Side-chain changes in a minibinder designed against Rickettsia felis small heat shock protein C3

The target was the sHSP domain of small heat shock protein C3 from Rickettsia felis.

Target sequence: SAYSSSAIRTKFITQDKQYILVLEVPGYDKSQIKVKVNSNKLFITGNVEQNNKSEASDDYTKRNFNYVVSLYEDVDQNNISSNLKNGILTITLPRIEVKEKDAKEIPIQ

Starting binder, 66 residues: NKEIVEIDLTKNPKEIKGVLATMRFDKKRGGFFFGLFSEEEISEKKLTELFDRAKPLMEAELKRRQ

The site centred on the target strand from Asn64 to Ser70, which paired with the binder's third strand. Around it lay target Ile8, Phe12, Arg63 and Tyr72, while target Lys36, Lys41 and Phe43 met the binder's helix. Each mutant was made from, and compared with, the best design so far, called the incumbent. All structures and binding outcomes were computed, and none was tested by experiment.

1. Gly30Lys and Glu41Lys replaced a third-strand glycine with no steady target contact and a loop glutamate resting against target Asn47. The mutant was far less likely to bind, by the model. Binder Lys41 formed a salt bridge with target Glu49, but the binder shifted and lost backbone hydrogen bonds to target Val68 and Ser70. The disrupted pairing probably mattered most, although neither edit could be blamed alone.

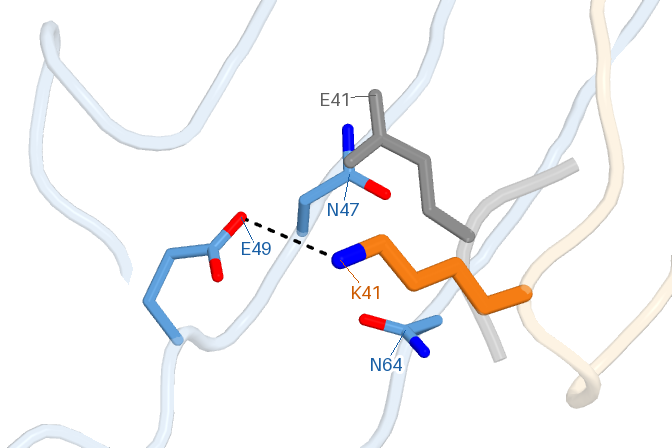
Glu41Lys near target Asn47, Glu49 and Asn64, with the old side chain gray, the new one orange and target residues blue. Dashes in these pictures mark polar contacts in a single prediction; some don't hold up in repeat predictions, and the text doesn't count them.

2. Leu20Val altered a second-strand contact with target Ser6, Gly31Asn a glycine grazing target Ser70 and Tyr72, and Phe32Tyr a residue backbone-bonded to Ser70. Together they were predicted to weaken binding. Val20 met target Ala2 and Tyr3, Tyr32 kept its pairing, and Asn31 added little. Binder Arg29 lost packing with target Tyr19 and Tyr72, as did binder Phe33 with target Tyr67, perhaps outweighing the new hydrogen bonds elsewhere.

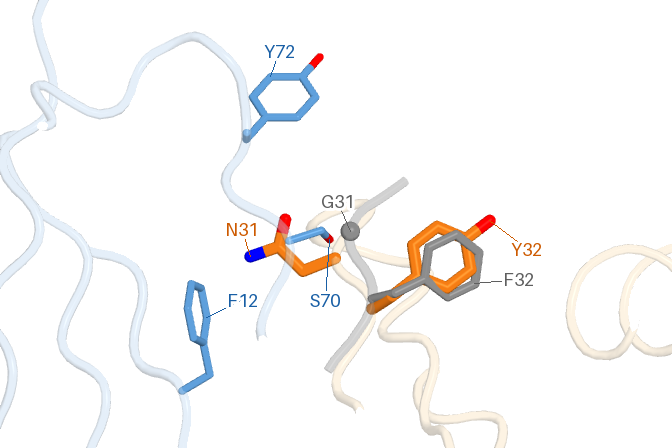
Phe32Tyr and Gly31Asn beside target Phe12, Ser70 and Tyr72.

3. Leu20Glu, Phe32Tyr and Phe34Leu changed strand residues touching target Ser6, Ser70 and Val68, respectively. The combination was expected to help and became the incumbent. Glu20 lay against target Ser5, while Tyr32 and Leu34 preserved the existing contacts. Glutamate may suit this serine-rich stretch, but the contacts offered no clear explanation.

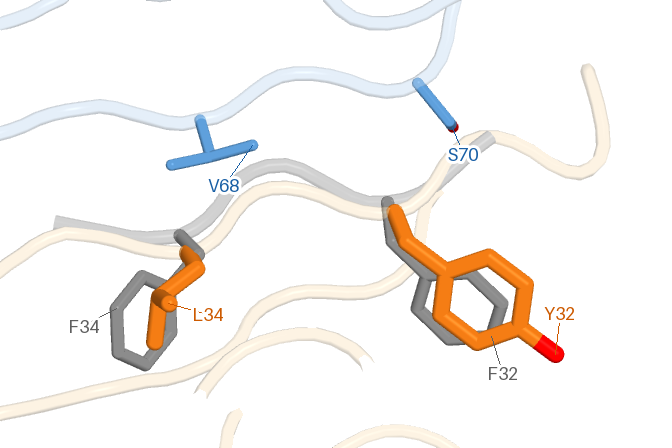
Phe34Leu and Phe32Tyr opposite target Val68 and Ser70.

4. Glu39Asp and Glu41Lys fell in the binder loop, where Glu39 brushed target Asn64 and Glu41 touched target Asn47. Predicted binding was essentially unchanged, and the incumbent stayed. Asp39 gained a salt bridge to target Arg63 and a backbone hydrogen bond to Asn64. Binder Lys41, however, approached target Lys34, and repulsion may have offset the gain.

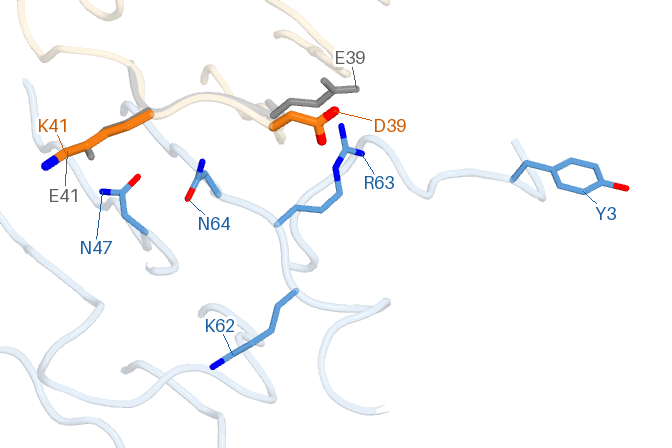
Glu39Asp and Glu41Lys near target Asn47, Arg63 and Asn64.

5. Glu39Asp and Glu41Lys returned with Pro56Lys, at a helix position lacking steady target contact. By the model, this mutant was slightly more likely to bind, and all three edits were carried forward. Asp39 made the same bonds as in mutant 4, and binder Lys41 touched target Asn47 without the nearby like charge. Lys56, the only difference from that mutant, made no steady contact, so removing proline may have helped by steadying the helix.

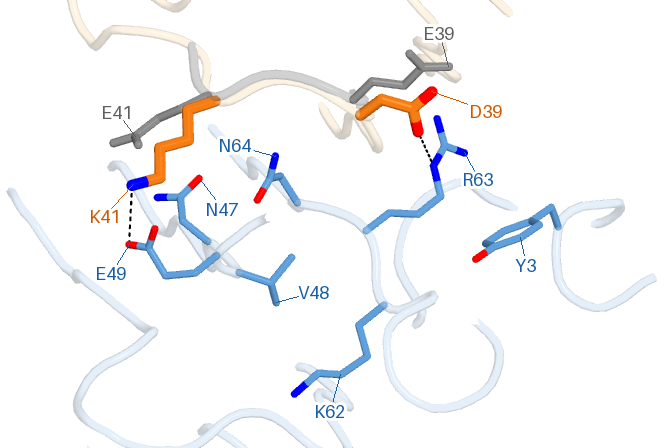
Glu41Lys and Glu39Asp with target Asn47, Glu49, Arg63 and Asn64.

6. Gly30Ile, Phe37Asp and Ser38Leu spanned the third strand. Gly30 had skimmed target Tyr72, Phe37 had covered target Ala7, Ile8 and Phe65, and Ser38 had paired with target Asn64. The edits were expected to hurt badly. Although Ile30 reached target Phe12 and Asp37 formed a salt bridge with target Arg63, backbone pairing with target Asn64, Asn66 and Val68 was lost. Placing a charge on a hydrophobic patch plausibly helped dislodge the strand.

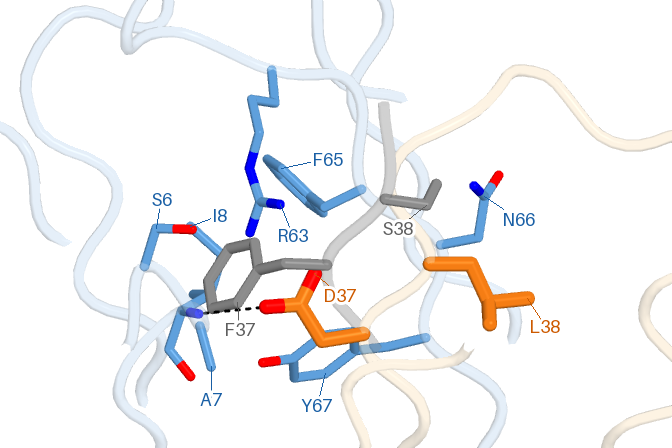
Phe37Asp and Ser38Leu near target Ile8, Arg63, Phe65 and Asn66, with the old binder laid onto the new pose.

7. Ser38Ala and Lys41Glu altered the partners of target Asn64 and Asn47, and Phe51Tyr a helix residue lying against target Lys41, Val68 and Ser70. The model rated binding about as likely as before, so nothing was retained. Ala38 kept the backbone pairing and Glu41 the loop contact, while Tyr51 lost only Ser70. The hydroxyl of binder Ser38 thus appeared dispensable.

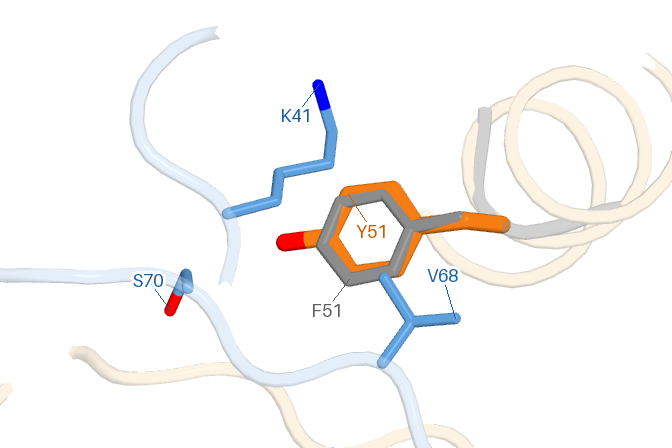
Phe51Tyr beside target Lys41, Val68 and Ser70.

8. Arg29Phe replaced a loop residue touching target Thr14 and Tyr72, Ser38Trp the partner of target Asn64, and Phe51Met the ring over target Val68. A large weakening of binding was predicted. The binder could not be placed reliably, leaving no trustworthy contacts to explain the result.

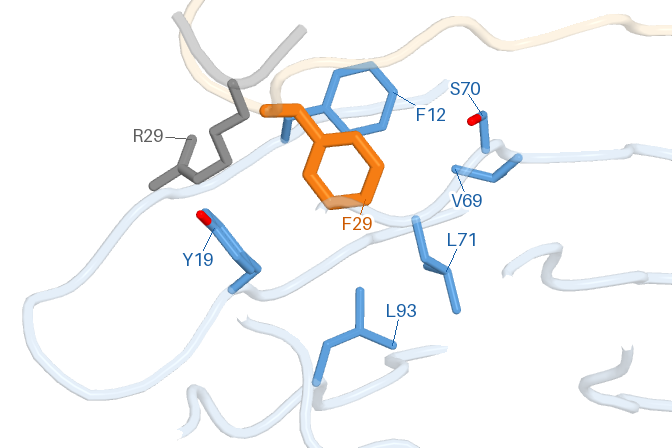
Arg29Phe near target Phe12, Tyr19 and Val69, with the old binder laid onto the new pose.

9. Phe33Trp enlarged a ring seated on target Phe12, Tyr67 and Val69, while Asp52Tyr removed a helix salt bridge to target Lys41. The pair was expected neither to help nor to hurt, and was set aside. Trp33 additionally reached target Leu21, and Tyr52 held target Lys41 through packing and a hydrogen bond, suggesting an even exchange.

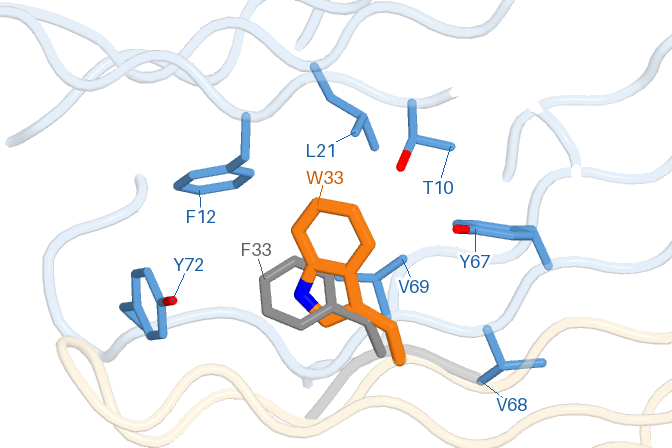
Phe33Trp among target Phe12, Leu21, Tyr67 and Val69.

10. Phe37Leu trimmed the side chain on target Ala7, Ile8 and Phe65, Asp39Glu lengthened the partner of target Arg63, and Ile42Val shortened a loop residue grazing target Asn66. Predicted binding scarcely moved, leaving the incumbent in place. Leu37 still covered Ile8 and Phe65, and Glu39 traded its salt bridge for packing and a hydrogen bond to target Tyr60. A smaller hydrophobic residue apparently sufficed at position 37.

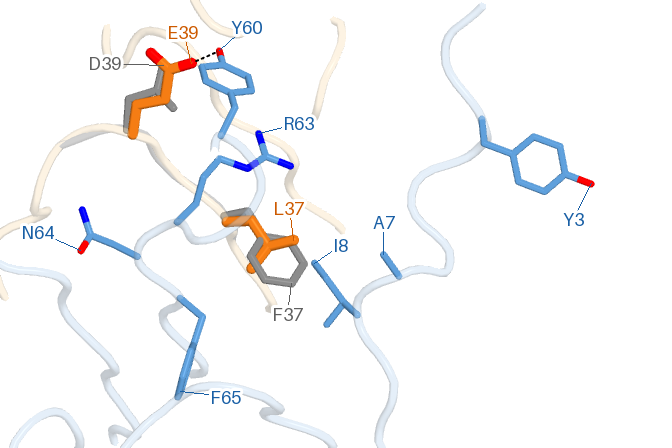
Phe37Leu and Asp39Glu with target Ile8, Tyr60, Arg63 and Phe65.

11. Glu6Tyr changed a first-strand residue without steady contact, Glu20Trp one now salt-bridged to target Arg63, and Phe33Tyr the ring on target Phe12, Tyr67 and Val69. The model made this mutant much less likely to bind. Trp20 lay on target Ser6 and Ala7, and Tyr33 hydrogen-bonded to Tyr67 but left Phe12. Bulk at position 20 or a hydroxyl in the hydrophobic patch may have been responsible.

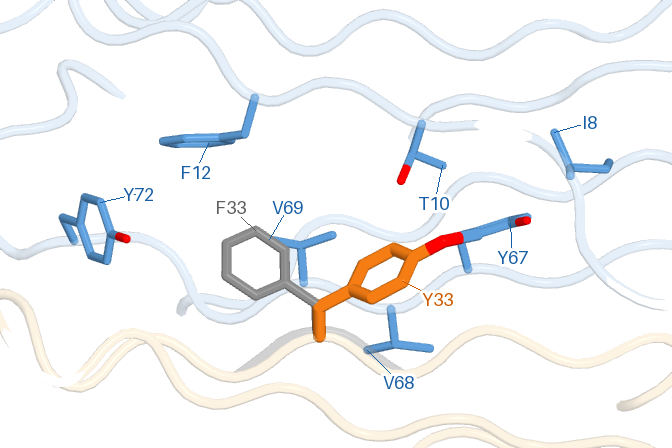
Phe33Tyr near target Thr10, Phe12, Tyr67 and Val69.

12. Gly30Lys and Gly35Leu replaced strand glycines, the first just reaching target Tyr72 and the second target Asn66 and Tyr67. They were predicted to strengthen binding slightly, and both entered the incumbent. Lys30 remained peripheral, whereas Leu35 settled against Tyr67. That packing, or a stiffer strand with fewer glycines, could account for the gain.

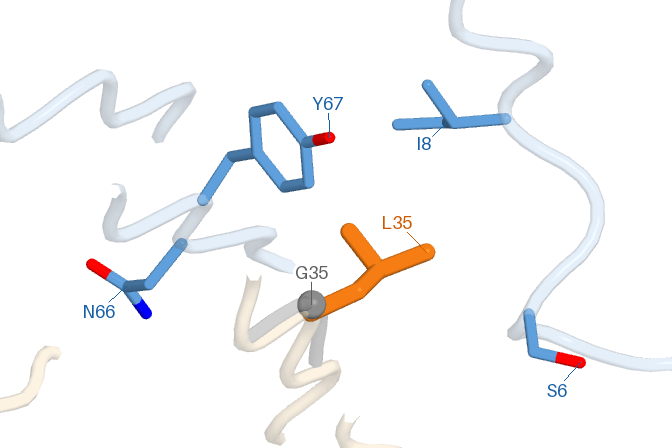
Gly35Leu beside target Ile8, Asn66 and Tyr67.

13. Glu20Leu removed polar bonds to target Ser4, Ser6 and Arg63, while Leu34Phe and Leu35Gly restored the original residues opposite target Val68 and Tyr67. Little change in binding was expected, and the incumbent stood. Leu20 covered target Ser6 and Ala7, and Phe34 rested on Val68, possibly compensating for the lost bonds and the packing given up at position 35.

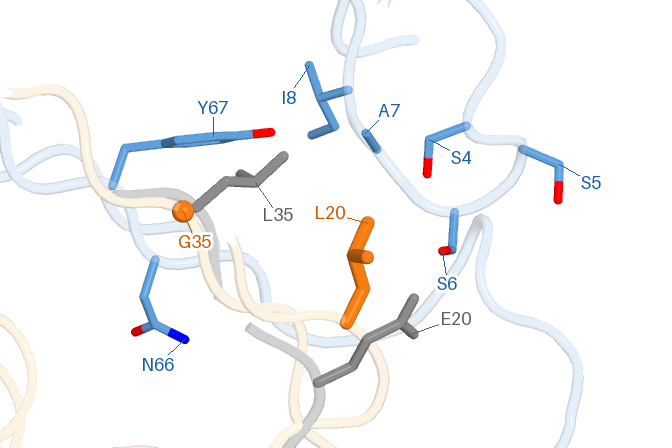
Glu20Leu and Leu35Gly with target Ser4, Ser6, Ala7 and Tyr67.

14. Tyr32Trp and Ser38Gln enlarged residues paired with target Ser70 and Asn64, and Lys41Ala shortened the side chain on target Asn47. This set was expected to hurt. Both strand residues kept their pairing and added packing, but Ala41 made no steady contact, and binder Glu40 and Arg29 lost hydrogen bonds to target Asn64 and Thr14, respectively. The loops flanking the strand may have loosened.

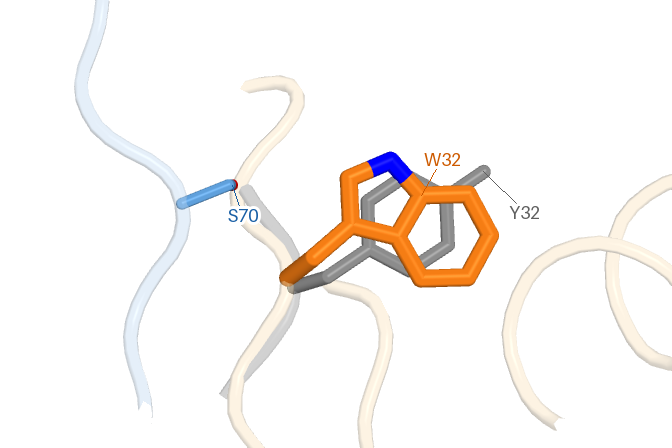
Tyr32Trp opposite target Ser70.

15. Gly31Ile altered the glycine near target Ser70 and Tyr72, Leu35His the residue on target Tyr67, and Thr48Phe a helix residue skimming target Lys41 and Phe43. Binding was slightly less likely, by the model. Ile31 met target Phe12, His35 reached target Ile8, and Phe48 spread across target Lys41 and Phe43. Binder Glu20, Arg29 and Glu40 lost hydrogen bonds, which perhaps outweighed the added packing.

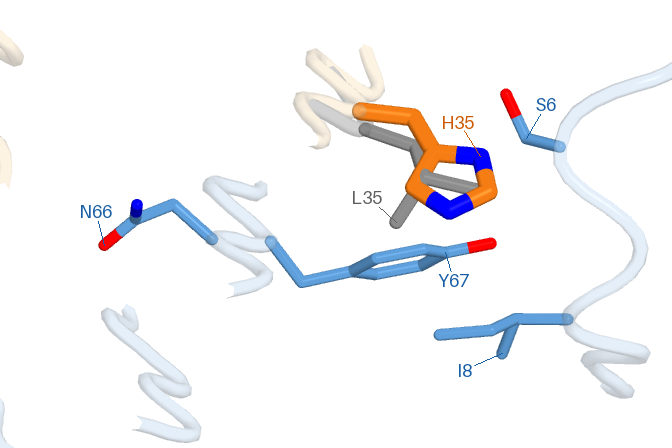
Leu35His near target Ile8, Asn66 and Tyr67.

The best design was mutant 12, which carried Leu20Glu, Gly30Lys, Phe32Tyr, Phe34Leu, Gly35Leu, Glu39Asp, Glu41Lys and Pro56Lys. Its interface was confidently modelled, and it was predicted to be far more likely to bind than the starting binder.

Final sequence: NKEIVEIDLTKNPKEIKGVEATMRFDKKRKGYFLLLFSDEKISEKKLTELFDRAKKLMEAELKRRQ

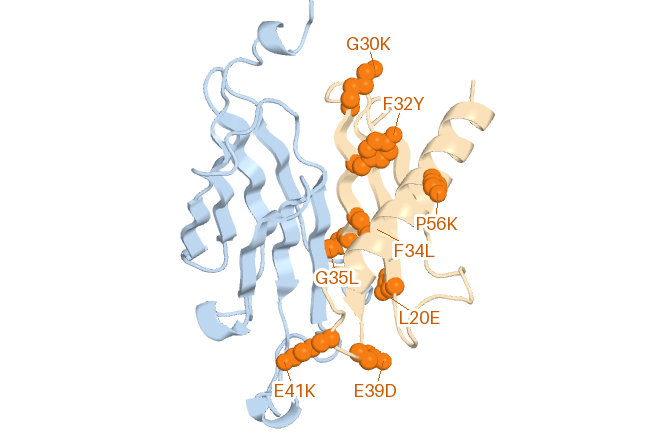
The final complex, with the target pale blue, the binder pale orange and side chains that differ from the start as orange spheres.

The predictions favored, above all, unbroken backbone pairing of binder positions 32, 34, 36 and 38 with target Ser70, Val68, Asn66 and Asn64. Between these, they favored hydrophobic side chains: phenylalanine or tryptophan at 33 against target Phe12, Tyr67 and Val69, phenylalanine or leucine at 37 against target Ile8 and Phe65, and more tentatively leucine at 35. Binder Arg29 covered target Tyr72, while on the helix Leu47 and Phe51 supplied packing and Glu44 and Asp52 complemented target Lys36 and Lys41. Acidic residues at binder positions 20 and 39 suited target Arg63, although neither salt bridge appeared essential, and lysine was slightly preferred to proline at 56.

The predictions disfavored mutants with a replacement for binder Gly31, a residue larger than serine at 38, aspartate at 37, or tryptophan at 20 together with tyrosine at 33. Each of these came with other edits, so individual blame remained uncertain. Extra packing brought no predicted benefit when it cost strand pairing or hydrogen bonds in the flanking loops.